# Mutating a minibinder against a DUF433 domain-containing protein

The target was a DUF433 domain-containing protein from Chloroflexota.

Target sequence: MQEKIMIPMYTYHLLQKRAKEMHATPDSMAETIIRLQLGSTKYIEQRPTSAGLQAYLRGTRVAVRHVAAFIKAGRTAEEITREDLPHLPISAIYEAVAYYYDHQEEIEAEIDANTSDAVHEQLRNMLSVEQFAHLTGQMA

Starting binder sequence: PSNHELGLYVFLDPDAERGEIELDIIDLRRGKMVSLDFNLDTRELFLVDALNEREPLGTFDSAVAAADWVFDNRAADFGPYAPELRADVRSPLQ

Predicted starting complex, target first:
């Protein structure tokens, strides 16, 4: 059973143009594009953090920025799953790598933004007085 | 050289809903990631694996005390740059 959606003609024209370039039909091109943009996030979820929504491997402690750090150091997906982040399926690592390359500015900014002073002020602003006292070990 | 030039990354992120802080320590030269959660309400420290399974490590007076305990008692997890990592972990907590 198939479903239909309505899109504006100018959007359909863009799809037709791309399909012709790729020697495909508009229907097959649409399925390819939609699956690449939406279906390729089988393992990726956007998780709320103090800095906003950030990309994580669903159900794990591992963020895309963590995988990206290993990749930037020259580690392969196989090395990451075998040695660095064991117990994660290699398909999840590849999906994180794909997300990183598609969103490099976002992920690089996450890596670069985590500084001592910025994090400390964020904690002071977000935590209750009692929670902050348990962070530092000092009375509020 | 900076810790990034040494291949060392420390990510600290608060989880306000749980009242916790999450700490992820990455040593790229050793291929190692150490993850910890500290609950600011109960003052419990947990070691966390990549699949988000938690092992309790104890209760500490503060996140700083918990971090110091981890670096004093689990030094093998951090390799030859443990002092640099400890400094990076402590800095945002103070």
């Amino acid at each position: 059973m198939q479903e239909k959606i309505m899109i504006p003609m100018y959007t359909y024209h863009l799809l037709q143009k791309r399909a012709k370039e790729m020697h495909a039909t508009p229907d097959s091109m649409a399925e390819t594009i939609i699956r690449l943009q939406l279906g390729s996030t089988k393992y990726i979820e956007q998780r709320p953090t103090s800095a906003g929504l950030q990309a994580y491997l669903r159900g794990t402690r591992v963020a895309v920025r963590h995988v990206a750090a290993f990749i930037k150091a020259g580690r392969t997906a196989e090395e990451i799953t075998r040695e660095d982040l064991p117990h994660l399926p290699i398909s999840a690592i590849y999906e994180a790598v794909a997300y990183y390359y598609d969103h490099q500015e976002e992920i690089e900014a996450e890596i670069d933004a985590n500084t001592s002073d910025a994090v400390h002020e964020q904690l002071r602003n977000m935590l209750s007085v009692e929670q902050f006292a348990h962070l530092t070990g000092q009375m509020a | 050289p900076s810790n990034h030039e040494l291949g060392l990354y420390v990510f600290l992120d608060p989880d306000a809903e749980r009242g916790e802080i999450e700490l992820d320590i990455i040593d790229l030269r050793r291929g190692k990631m150490v993850s910890l959660d500290f609950n600011l309400d109960t003052r419990e420290l947990f070691l966390v694996d990549a699949l988000n399974e938690r092992e309790p490590l104890g209760t500490f007076d503060s996140a700083v005390a918990a971090a110091d305990w981890v670096f004093d008692n689990r030094a093998a997890d951090f390799g030859p740059y443990a002092p640099e990592l400890r400094a990076d972990v402590r800095s945002p907590l103070q």

Every structure and outcome here came from computational prediction, and none was measured.

## Design 1: A16Y/I26N/G31Y

With A16Y/I26N/G31Y, predicted binding dropped sharply from that of the starting binder. Both tyrosines added contacts: Y16, in a loop, reached target P48, T49, S50 and M126, while Y31, on strand 3, lay against target R75 and D84. On strand 2, however, I26 had rested on target H66 and F70, and N26 only grazed H66. Binder D24 also switched its salt bridge from target R61 to R65.

Putting a polar amide beside two aromatic rings may have been the main cost, but the mutations were not tested separately. The starting binder stayed.

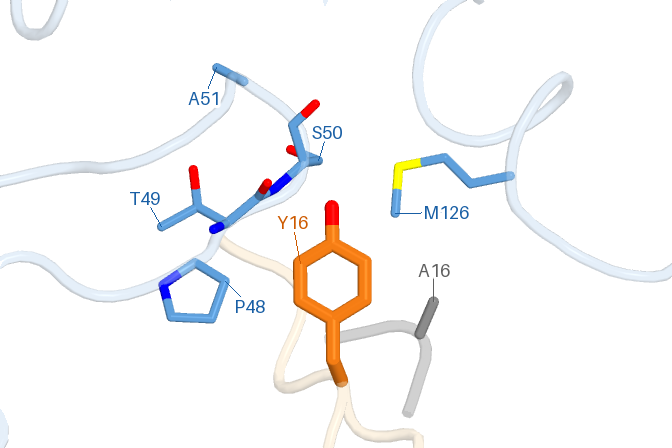
A16Y near target P48, T49, S50 and M126, with the old side chain gray, the new one orange and target residues blue. Only one of the repeated predictions is pictured each time, with dashes for its possible hydrogen bonds; some don't hold up in repeat predictions, and the text doesn't count them.

## Design 2: P14T

The P14T substitution was about neutral for predicted affinity and was not kept. On strand 1, P14 had touched target S50, Q122 and L123, whereas threonine reached only L123. The proline's other contacts apparently counted for little.

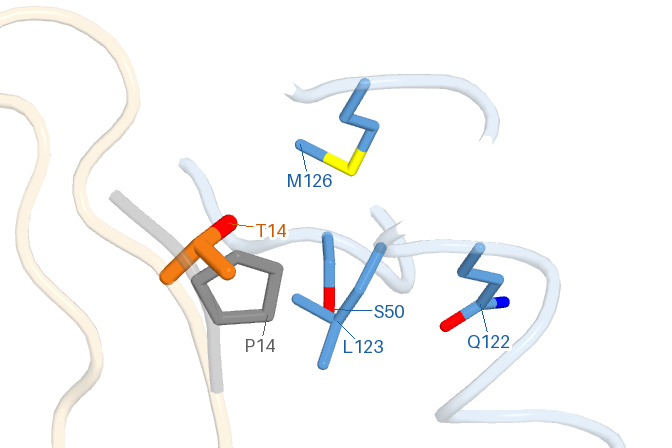
P14T beside target S50, Q122, L123 and M126.

## Design 3: A63L

The binder with A63L roughly matched the starting binder in predicted binding, so alanine stayed. Either residue on helix 2 leaned on target L135 and made backbone hydrogen bonds with target H134 and L135. Those bonds need no particular side chain, and the larger leucine found no new partner.

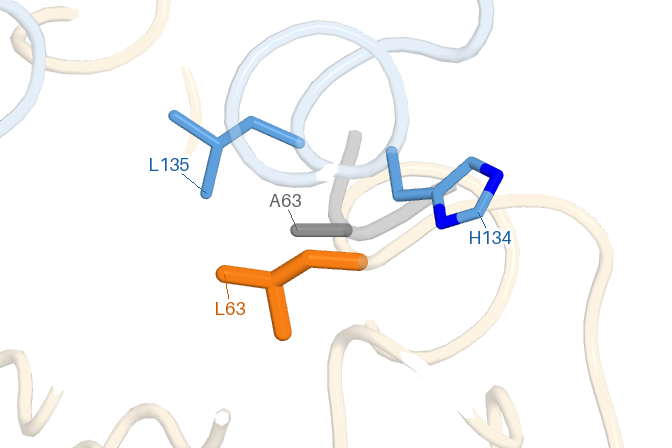
A63L next to target H134 and L135.

## Design 4: P92Y

Put simply, P92Y made the binder stick more tightly in the prediction. On helix 3, P92 had contacted target S116 and V119 and formed a backbone hydrogen bond to target H120. Tyrosine preserved all of that, spread onto target N114 and T115, and hydrogen-bonded to the N114 backbone. Binder D13 also gained a hydrogen bond to target N114.

A broad ring tipped with a hydroxyl probably suited this partly polar surface. This became the best design so far, and Y92 was carried forward.

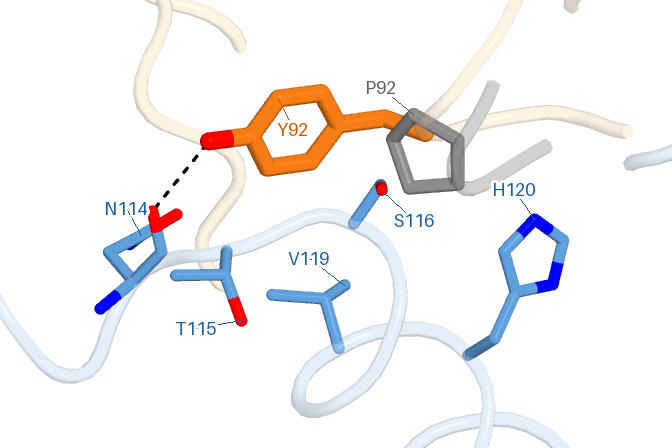
P92Y with target N114, T115, S116, V119 and H120.

## Design 5: R43V

Introduced into this binder, R43V was a neutral change for predicted binding and was set aside. Arginine and valine on strand 4 both sat against target H134, suggesting that this contact needed neither length nor positive charge.

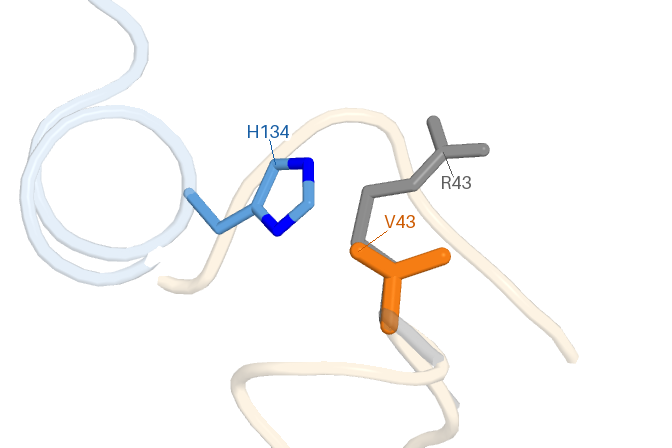
R43V alongside target H134.

## Design 6: P1Q/P14Y/D49S

As far as predicted binding went, P1Q/P14Y/D49S was beneficial. Binder position 1 had no lasting target contact before or after, and position 49 on strand 4 only brushed target R61 either way. On strand 1, P14 had been touching target Q122, L123 and M126, while Y14 covered L123, M126 and L127.

An aromatic ring on that hydrophobic stretch of helix was a plausible source of the gain, although no design isolated it. All three mutations went into the best design so far.

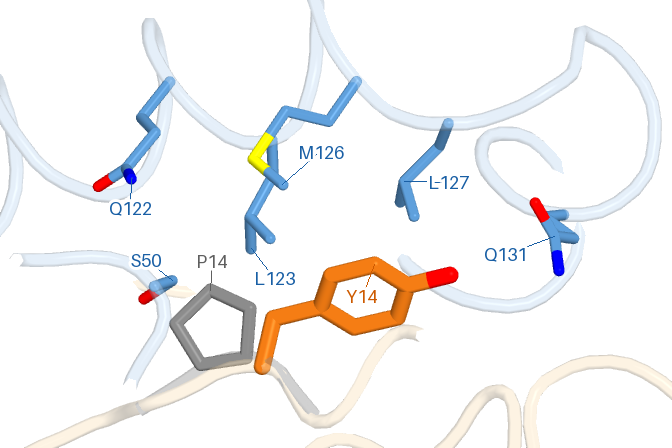
P14Y among target Q122, L123, M126 and L127.

## Design 7: L12P/Y14L/S91E

Given L12P/Y14L/S91E, modelled binding dropped, and the set was discarded. L14 retained the tyrosine's hydrophobic partners. P12 still touched target V119 but lacked the leucine's backbone hydrogen bond to target N114. On helix 3, E91 lost the serine's hydrogen bond to target S116.

Proline has no backbone NH and generally fits strands poorly. Still, the same N114 bond had vanished harmlessly in designs 2 and 3, so its loss alone was an unlikely explanation, and any of the three mutations could have contributed.

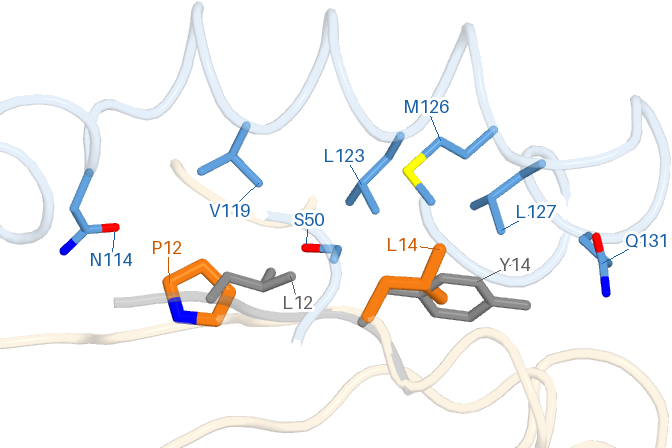
Y14L and L12P near target N114, V119, L123, M126 and L127.

## Design 8: K32Y/Y92H/Q94T

The K32Y/Y92H/Q94T mutations reduced predicted affinity and were not retained. Binder position 32 on strand 3 remained at the fringe of the interface, and terminal position 94 kept its backbone hydrogen bond to target H120. H92 still bonded to the target N114 backbone, but lost the tyrosine's packing against N114 and V119 and its backbone bond to H120. The smaller ring's reduced coverage was the likeliest cause, though it was not tested alone.

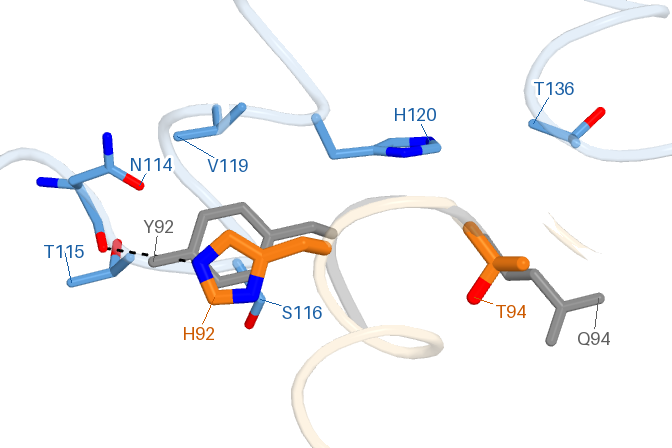
Y92H and Q94T with target N114, T115, S116, V119 and H120.

## Design 9: L40K

The binder with L40K was predicted to underperform the best design so far by a wide margin. From its loop, L40 had nestled among target L127, Q131, H134 and L135, with a backbone hydrogen bond to H134. Lysine made only glancing contacts. Binder D41 also lost its hydrogen bond to target Q131, and binder R43 and A63 lost contacts with target H134.

A charge is costly to bury between leucines, which probably explained why the whole patch loosened. Leucine stayed.

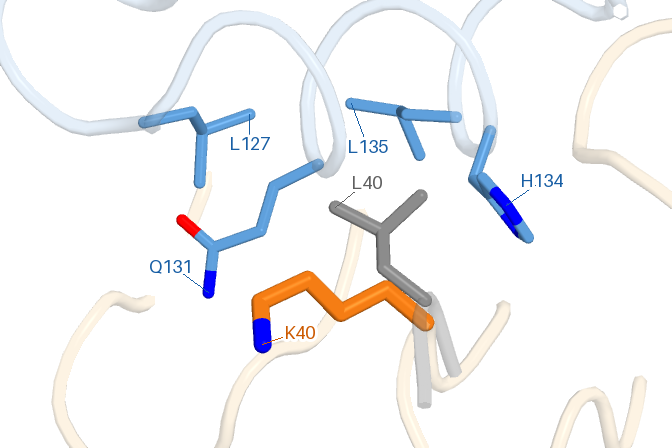
L40K amid target L127, Q131, H134 and L135.

## Design 10: F11E

In short, F11E left the binder sticking about as before in the model, and it was not adopted. F11 on strand 1 had lain against target R65, H66, I111 and N114. Glutamate gave up the packing with H66 and I111 but formed a salt bridge with R65 and a hydrogen bond to H66. On this mixed surface, polar interactions seemed to compensate for the missing ring.

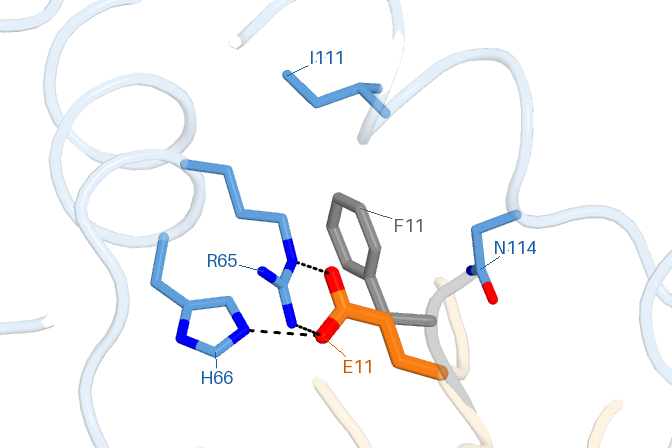
F11E beside target R65, H66, I111 and N114.

## Design 11: L93G

L93G was a large setback for predicted binding and was rejected. L93 on helix 3 had pressed against target L135, whereas glycine merely skimmed target T136. Its binder neighbours suffered too, with S91 losing its hydrogen bond to target S116 and Y92 losing contacts with target N114 and H120. Glycine removed a hydrophobic contact and, as a poor helix former, may also have unsettled the segment.

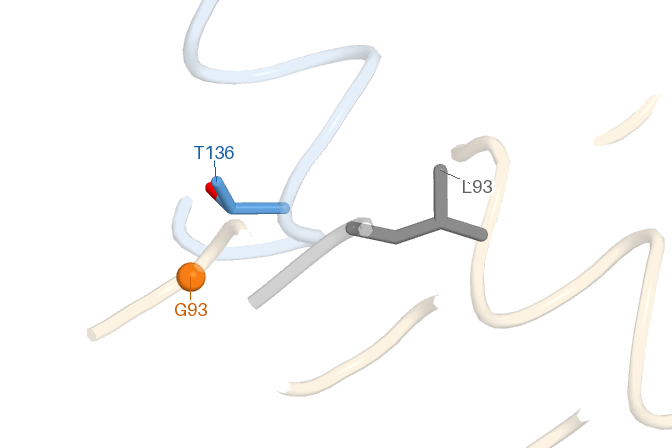
L93G near target T136, with the old binder superimposed on the new pose.

## Design 12: V48Y

For computed binding, V48Y was detrimental, so valine stayed. On strand 4, valine had hardly reached target R61, and tyrosine packed against it. Meanwhile, binder S35 lost contact with that arginine, binder A50 lost its backbone hydrogen bond with it, and binder N52 came off target T60. The bulky ring apparently disturbed more around this target loop than it added.

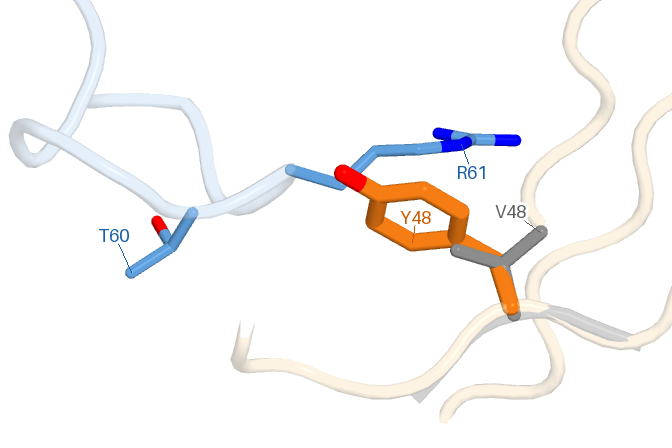
V48Y by target T60 and R61, with the old binder overlaid on the new pose.

## Design 13: A50G

Predicted binding fell with A50G, which was not kept. In a binder loop, A50 had made a backbone-to-backbone hydrogen bond with target R61. Glycine lost it and only brushed target T60, R61 and H87. Glycine has the atoms for that bond, so its extra flexibility probably let the loop drift out of position.

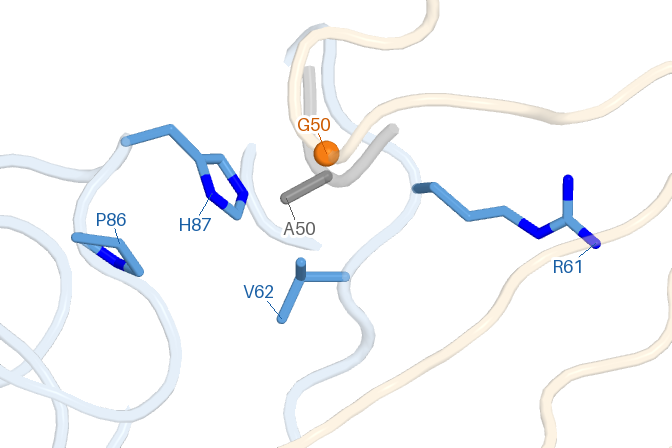
A50G with target R61, V62, P86 and H87.

## Design 14: L28A

The L28A substitution enhanced predicted affinity. This loop leucine had contacted target A69, F70 and A73, and alanine kept only A69 and F70. Elsewhere, binder Y92 gained a hydrogen bond to target N114. The smaller side chain may have seated more comfortably against the target helix, but the contacts did not clearly explain the gain. A28 joined the best design so far.

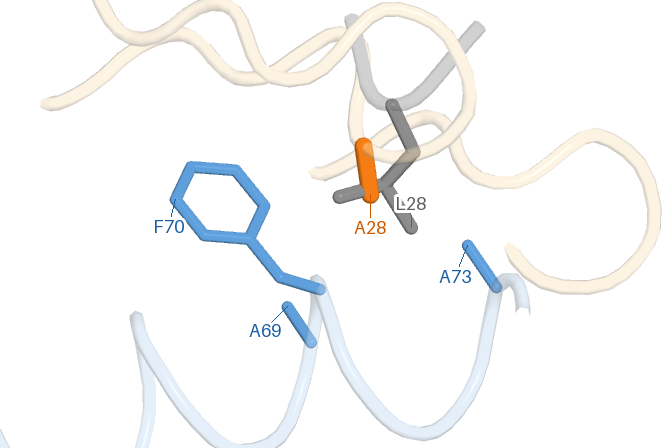
L28A facing target A69, F70 and A73.

## Design 15: V64G

The binder with V64G about matched the best design so far in modelled binding and did not replace it. Glycine on helix 2 lost the valine's contact with target T136 but preserved the backbone hydrogen bond with target L135. As at binder position 63, the side chain seemed to matter little.

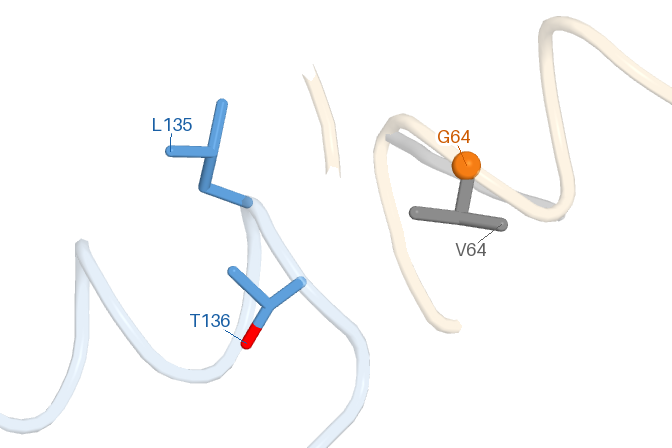
V64G next to target L135 and T136.

## Design 16: A50Q

Simply put, A50Q was predicted to leave the binder sticking much as before, and it was not carried forward. Glutamine maintained the loop's backbone bond with target R61, touched target L85 and hydrogen-bonded to the target D84 backbone. The new bond may only have replaced one with water.

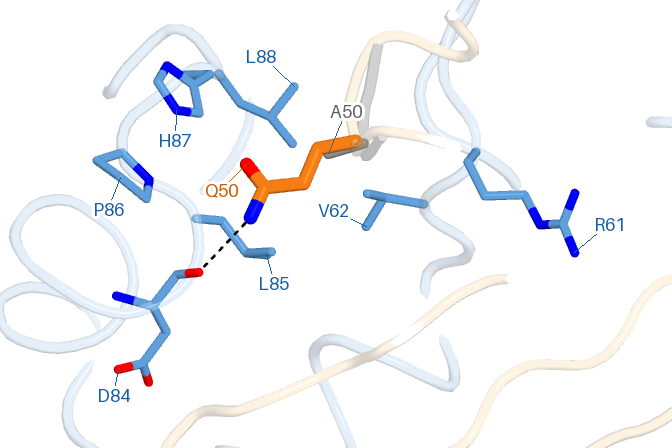
A50Q near target R61, D84 and L85.

## Design 17: A50N

Introduced into the same binder, A50N was neutral for predicted binding, so alanine remained. Asparagine kept the backbone bond with target R61, contacted target V62 and L85, and hydrogen-bonded to the target P86 backbone. Across alanine, glycine, glutamine and asparagine, the outcome seemed to follow the R61 bond rather than the added contacts.

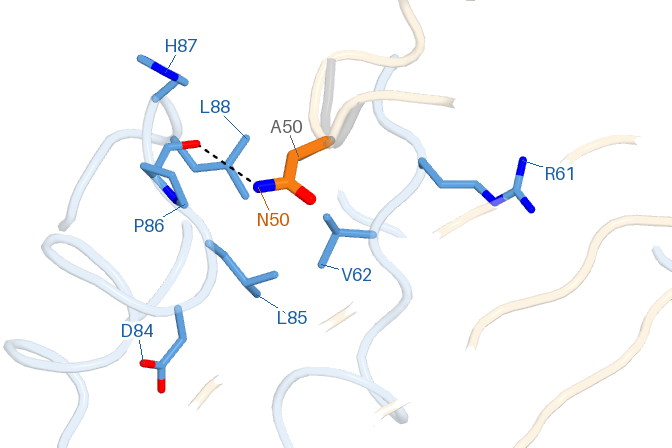
A50N beside target R61, V62, L85 and P86.

## The final design and what the target wants

The best design overall carried P1Q/P14Y/L28A/D49S/P92Y. It was predicted to bind far better than the starting binder, and its interface was modelled with confidence.

Final binder sequence: QSNHELGLYVFLDYDAERGEIELDIIDARRGKMVSLDFNLDTRELFLVSALNEREPLGTFDSAVAAADWVFDNRAADFGPYAPELRADVRSYLQ

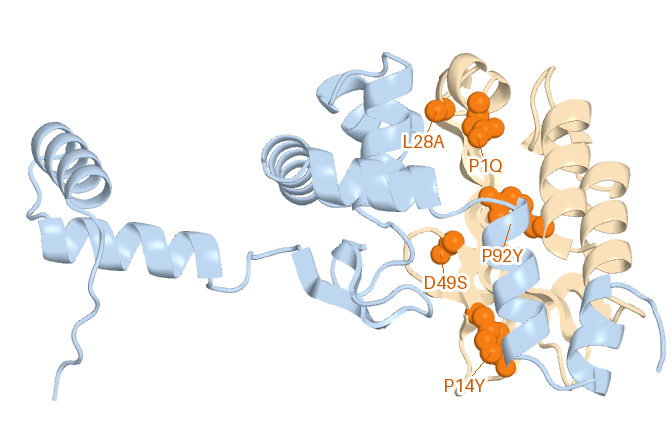
The final complex, with the target pale blue, the binder pale orange and side chains that differ from the start shown as orange spheres.

The predictions most clearly favored leucines at binder positions 40 and 93, both against target L135. They also favored tyrosine at 92, covering the target surface around N114 and V119, and a small alanine at 28, beside target A69 and F70. Tyrosine at 14, on target L123, M126 and L127, and isoleucine at 26, on target H66 and F70, looked useful too, though that evidence came only from combined mutations.

Target R61 was the polar centre of the modelled interface, held by salt bridges from binder D24 and D37 and backbone bonds from binder L23, L36 and A50. Alanine, glutamine and asparagine all served at position 50, and binder positions 11, 43, 63 and 64 tolerated the replacements tried.

The predictions argued against lysine at 40, glycine at 50 or 93, and a bulky ring at 48. In general, they favored keeping the target's hydrophobic patches covered and the bonds around R61 intact over simply adding contacts.